# Reshaping a helical minibinder against a bacterial PTS EIIB domain

The surface covered by the binder centered on a helical stretch of the target, where exposed phenylalanines and aliphatic side chains lay among charged ones. Beside it ran loops rich in polar residues. The target was a bacterial PTS EIIB type-4 domain-containing protein, and the binder was a 65-residue minibinder that met it with two helices.

Target sequence: MIKSLRIDSRLIHGQIVEGWLKFIMADEVLIIDDFIRESPFEKKILRFALPPEIDLEVLSITEAAARWTEISASSKRFFILLQSVDMLSRFYGCLLGSRPPLPPLPPVNLGLINFMDSKTLLTKAVYLDEREREQIKVLIESDVEIYAQALPSNEKISIAALLEGGNVKAPGNTDE

Starting binder: MSRRRARRIDRVKEELQKLMNFLMDFPDPDFLEVVPLLYSVYSIVRRMLERLRRDDDDDDDRRRR

Every structure and binding outcome described here was computed, and none was measured. A script chose the substitutions, making each variant from the best design so far and comparing it with that design.

## The helical patch and the target's Glu42

The first variant combined Met24Leu and Arg46Ile, and predicted affinity fell sharply. In the starting design, Met24 on the binder's first helix lay against the target's Lys44, Ile45 and Phe48. Arg46, on the second helix, formed a salt bridge with target Glu42 and a hydrogen bond with target Gln83. Isoleucine can make neither bond, a plausible reason for the drop, but the variant could not be placed reliably and the leucine may have contributed.

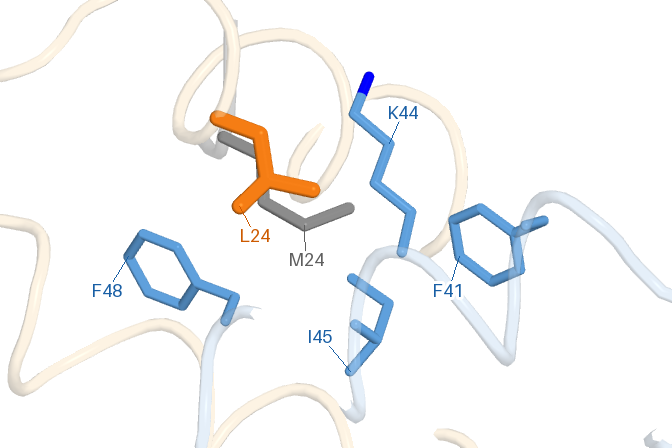
Met24Leu beside target Phe41, Lys44, Ile45 and Phe48, with the old side chain gray, the new one orange and target residues blue. Here and below, any dashes link polar atoms that lie close in one sampled model; a bond that most other predictions lack is treated as absent in the text.

With Asn21Gln and Leu32Lys, predicted affinity stayed about level. Asn21 had rested on target Phe41, whereas glutamine only grazed that ring and target Lys44. Leu32, early in the second helix, had touched target Phe48, and lysine found no lasting partner. Neither original contact seemed essential, and the starting design was kept.

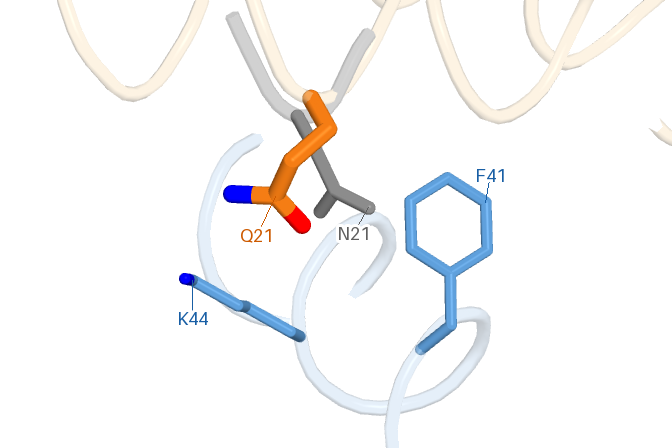
Asn21Gln with target Phe41 and Lys44.

Leu32Arg together with Arg46Tyr brought a large fall in predicted affinity. The leucine against target Phe48 and the arginine bonded to target Glu42 and Gln83 were both replaced, and no dependable binding arrangement emerged. Tyrosine can donate a hydrogen bond but has no positive charge to offer a glutamate, which made position 46 the likelier cause.

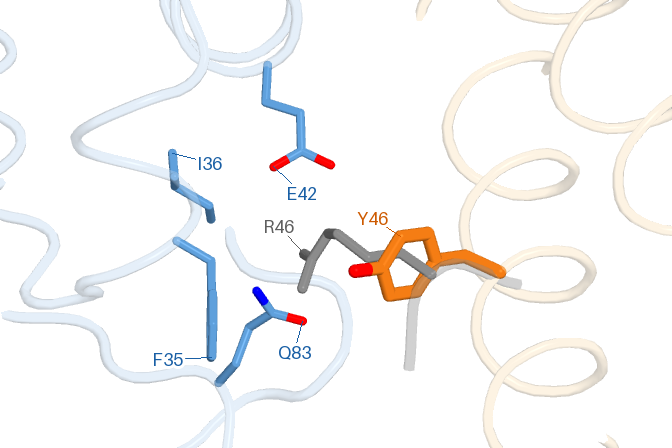
Arg46Tyr with target Phe35, Ile36, Glu42 and Gln83.

## Around the target's Phe41

Predicted affinity dropped steeply for Gln17Thr with Tyr42Arg. Gln17 on the first helix and Tyr42 on the second had both leaned on target Phe41, and the tyrosine also lay against target Glu42. Threonine has a shorter reach, and arginine replaces an aromatic ring with a flexible, charged chain. Either could have uncovered the phenylalanine, though the modelled complex was too uncertain to tell.

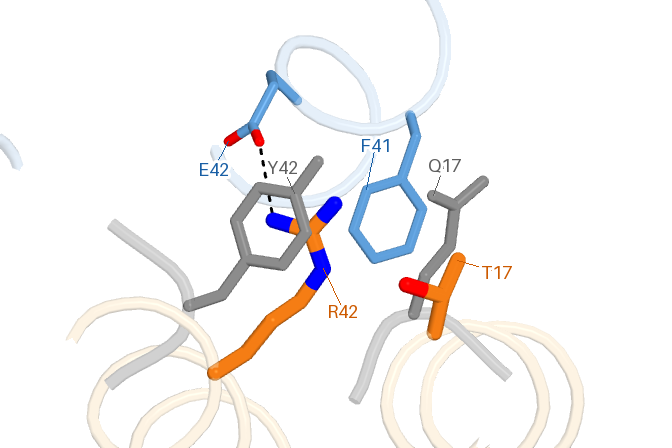
Tyr42Arg and Gln17Thr with target Phe41 and Glu42.

The pair Tyr42Gln and Arg47Gln also lowered predicted affinity greatly. It removed the ring beside target Phe41 and Glu42, along with the arginine that touched Met116 in a target loop. No trustworthy placement was found, so any preference for a ring at binder position 42 remained an inference.

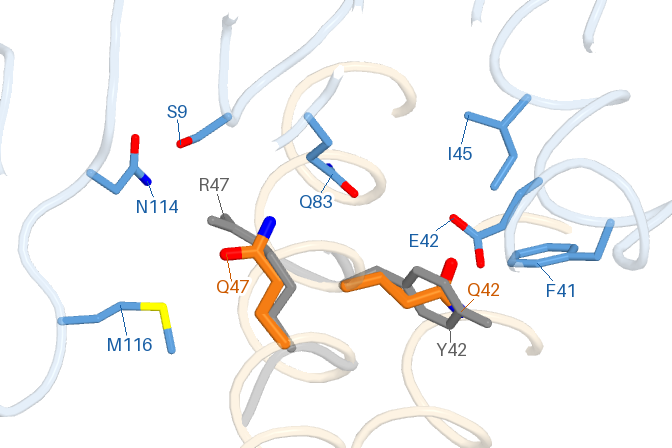
Arg47Gln and Tyr42Gln, laid onto the earlier design's pose, with target Ser9, Phe41, Glu42, Ile45, Gln83, Asn114 and Met116.

Leu32Pro, Tyr42Val and Arg46Gln came next, and predicted affinity was far lower. The model settled on no clear complex, and each change offered a possible reason. Proline can disturb a helix, here next to target Phe48. Valine is much smaller than the ring that had met target Phe41, and glutamine cannot form a salt bridge with target Glu42.

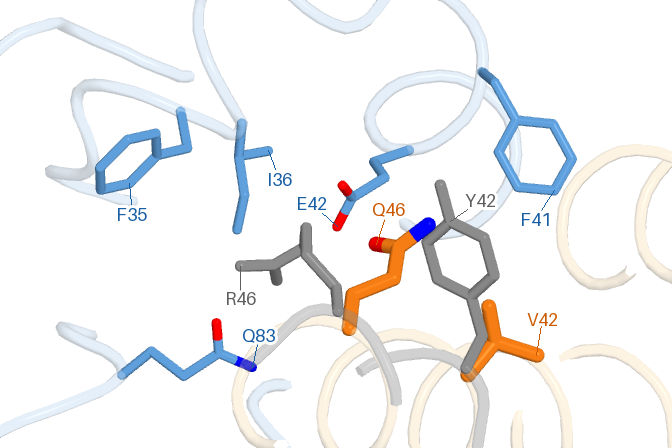
Arg46Gln and Tyr42Val, laid onto the earlier design's pose, with target Phe35, Ile36, Phe41, Glu42 and Gln83.

## The loop edge and the middle of the interface

For Asn21Phe with Arg51Asn, predicted affinity fell. The new phenylalanine touched target Phe41, as asparagine had. Farther along the second helix, Arg51 had formed a salt bridge with target Asp117, and the short, neutral Asn51 held no regular contact. The binder's Tyr39 also lost touch with target Leu11. Losing the charge may have mattered, but its effect was not isolated.

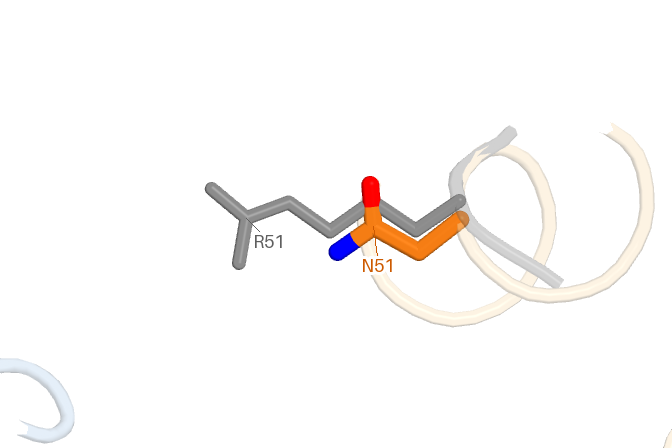
Arg51Asn, with the old binder laid onto the new pose and no target residue close enough to be drawn.

A large drop in predicted affinity followed Asp25Trp and Tyr39Phe. Asp25 had paired with target Lys44. Tyr39, midway along the second helix, had nestled among target Leu11, Ile45 and Leu46 while hydrogen bonding to target Glu42. Phenylalanine keeps the ring but lacks the hydroxyl, and tryptophan trades a charge for bulk. With the variant's position on the target unresolved, either loss could have been responsible.

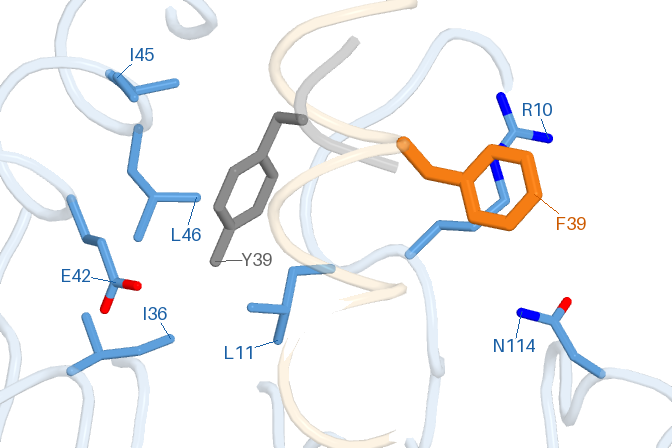
Tyr39Phe with target Arg10, Leu11, Ile36, Glu42, Ile45, Leu46 and Asn114.

Met20Ile, Asn21Glu and Pro36Leu raised predicted affinity, and this variant became the best design so far. Ile20 kept methionine's contacts with target Phe41 and Ile45, and Glu21 still rested on target Phe41. Pro36 had only brushed target Ala49, whereas leucine sat against it. Better nonpolar contact and a more regular second helix may have helped, although no single substitution could be credited. The gain came even though Tyr39 left target Leu11 and Ser40 lost its hydrogen bond to target Arg10.

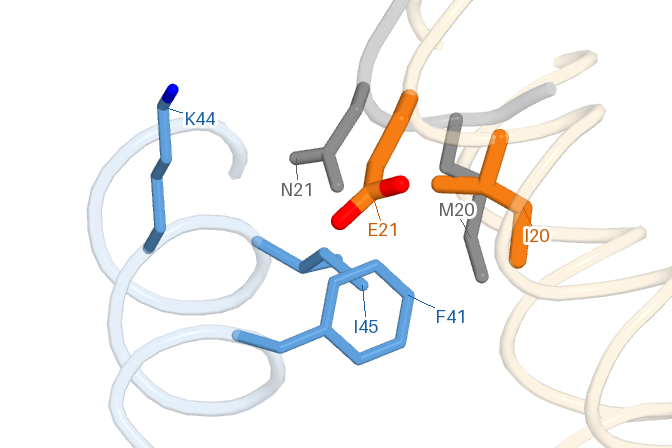
Met20Ile and Asn21Glu with target Phe41, Lys44 and Ile45.

Adding Glu14Gly, Leu23Met and Arg51Lys left predicted affinity essentially unchanged, and they were not kept. Binder positions 14 and 23 had no consistent target contact before or after. Arg51 had by now been modelled against target Met116, bridging to target Asp129 but close to the like charge of target Lys119. Lysine merely skimmed target Asp117, suggesting that this particular salt bridge added little overall.

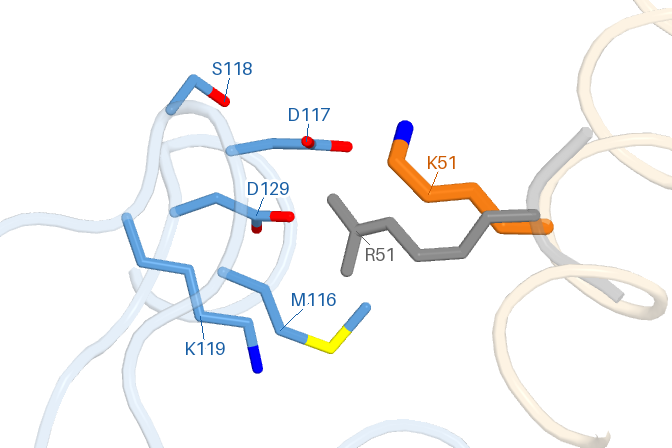
Arg51Lys with target Met116, Asp117, Ser118, Lys119 and Asp129.

## From the target's Phe48 to its Arg10

Predicted affinity rose with Met24Tyr and Leu32Arg, and both were carried forward. Tyr24 met the same target residues as methionine had, Lys44, Ile45 and Phe48, but with a broad ring. Arg32 kept contact with target Phe48 and added hydrogen bonds to the backbone of target Phe48 and Ala49. Arginine suits such a spot because its long chain can lie along a ring while its tip reaches carbonyl oxygens.

Nearby, the binder's Glu21 gained a salt bridge to target Lys44, Val35 reached target Ile45, and Leu36 reached target Phe48. Leu32Arg had also appeared in the much weaker predicted complex containing Arg46Tyr, which pointed further toward position 46 as the trouble there.

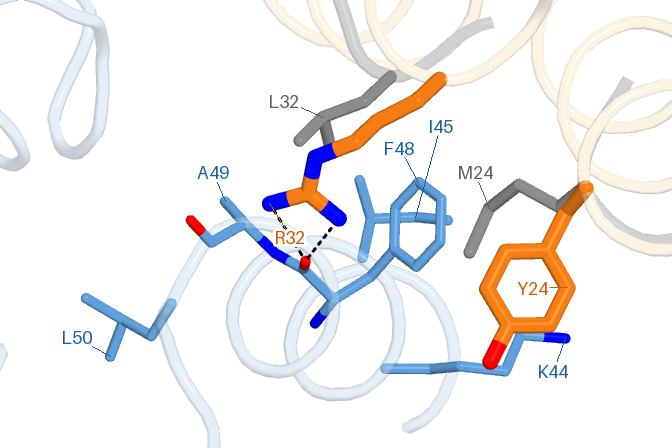
Met24Tyr and Leu32Arg with target Lys44, Ile45, Phe48, Ala49 and Leu50.

The combination of Tyr39Asn, Arg46Ala and Arg47Phe cut predicted affinity severely. Tyr39 and Arg46 had both bonded to target Glu42, and Arg47 had hydrogen bonded to target Asn114. Afterward the binder sat differently: Asn39 hardly reached target Arg10, Ile12 and His13, Ala46 touched target Glu18, and Phe47 had no stable partner. Ile20 and Tyr24 came away from target Ile45, and the Glu21 salt bridge vanished. The central polar bonds had probably helped hold both helices in register.

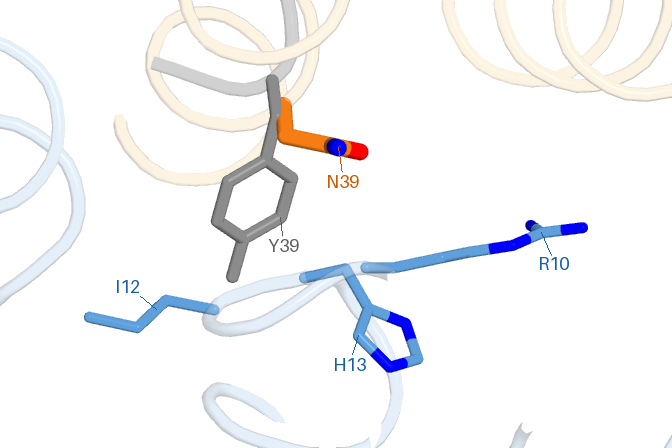
Tyr39Asn, with the old binder laid onto the new pose, beside target Arg10, Ile12 and His13.

Val35Ile and Ser40Gln gave a rise in predicted affinity and a new best design so far. Isoleucine retained valine's contacts with target Ile45 and Phe48 while supplying a little more nonpolar surface. Ser40 had scarcely touched target Arg10, but the longer glutamine lay against it and hydrogen bonded to its backbone. Either change, or both, could explain the gain.

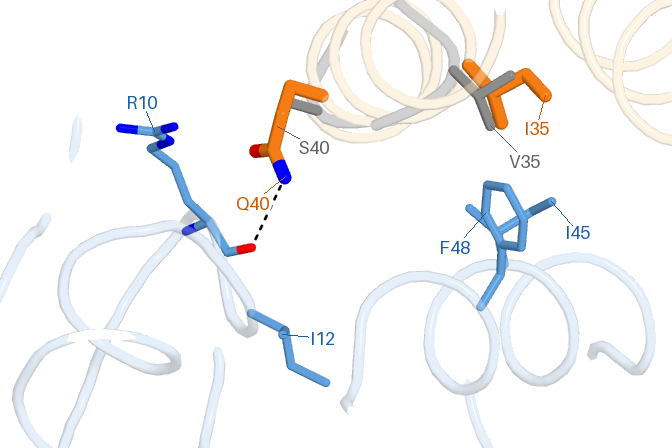
Val35Ile and Ser40Gln with target Arg10, Ile12, Ile45 and Phe48.

## Along the second helix

Predicted affinity held steady with Ile44Ala and Arg47Met, which were not adopted. The binder's Ile44 had been only marginally in contact with target Met116, and alanine lost that touch. Met47 stayed against target Gln83 but gave up arginine's contact with target Ser9 and hydrogen bond to target Asn114. Meanwhile Arg46 picked up target Ile36 and Arg51 met target Met116, perhaps offsetting those losses.

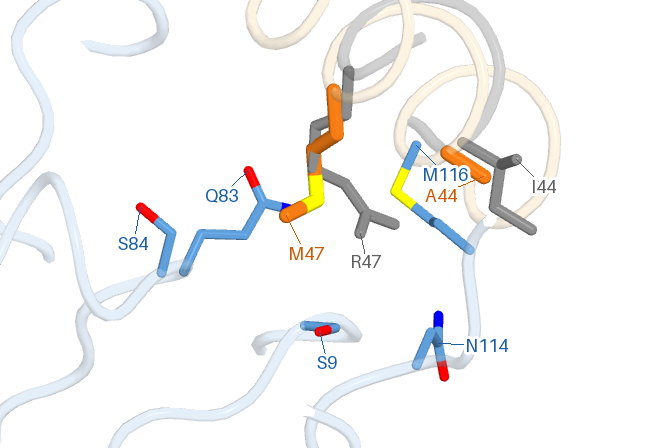
Arg47Met and Ile44Ala with target Ser9, Gln83, Ser84, Asn114 and Met116.

Glu33Ala, Tyr42Phe and Asp56Leu made no appreciable difference to predicted affinity and were left out. Binder positions 33 and 56 had no persistent target contacts in either form. Phe42 lay against target Phe41 and Glu42 just as tyrosine had, suggesting that the ring mattered more than its hydroxyl. Arg32 lost its bond to the backbone of target Ala49, and Arg47 its contact with target Ser9, without evident cost.

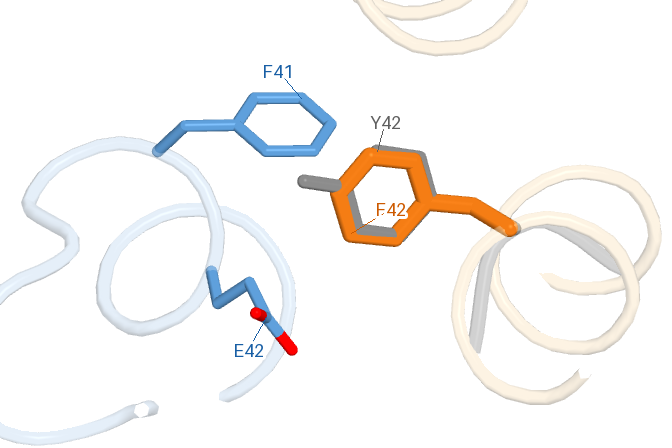
Tyr42Phe with target Phe41 and Glu42.

## The interface as a whole

The best design overall carried Met20Ile, Asn21Glu, Met24Tyr, Leu32Arg, Val35Ile, Pro36Leu and Ser40Gln. Its predicted affinity was far above that of the start, and its interface was modelled with confidence.

Final binder: MSRRRARRIDRVKEELQKLIEFLYDFPDPDFREVILLLYQVYSIVRRMLERLRRDDDDDDDRRRR

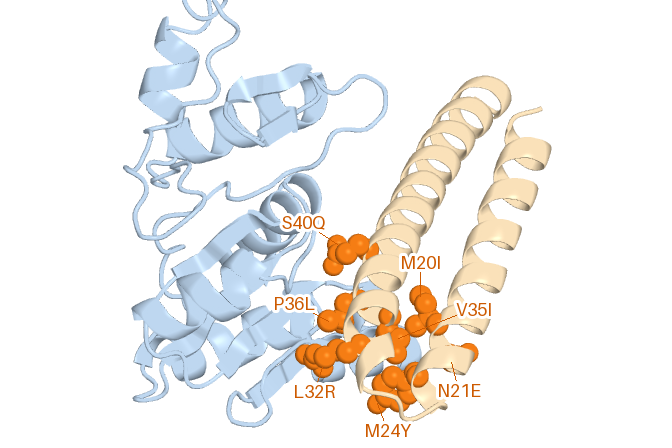
The final complex, with the target pale blue, the binder pale orange and side chains that differ from the start shown as orange spheres.

The predictions favored close coverage of the target's Phe41, Ile45, Phe48 and Ala49, using aliphatic side chains at binder positions 20, 35 and 36 and aromatic rings at 24 and 42. At the margins they favored long polar side chains that reached the target's backbone: Arg32 at target Phe48 and Ala49, and Gln40 at target Arg10. These preferences came from combined substitutions, so individual contributions remained uncertain.

At the center, the models favored keeping Tyr39 and Arg46 directed at target Glu42, with Arg46 also bonding to target Gln83. Every variant that replaced either one, or put a nonaromatic residue at binder position 42, fell far in predicted affinity, making those the changes to avoid. Binder positions 21, 44 and 47 appeared more forgiving, and at 51 the predictions leaned toward keeping a positive charge near the target's acidic loop residues.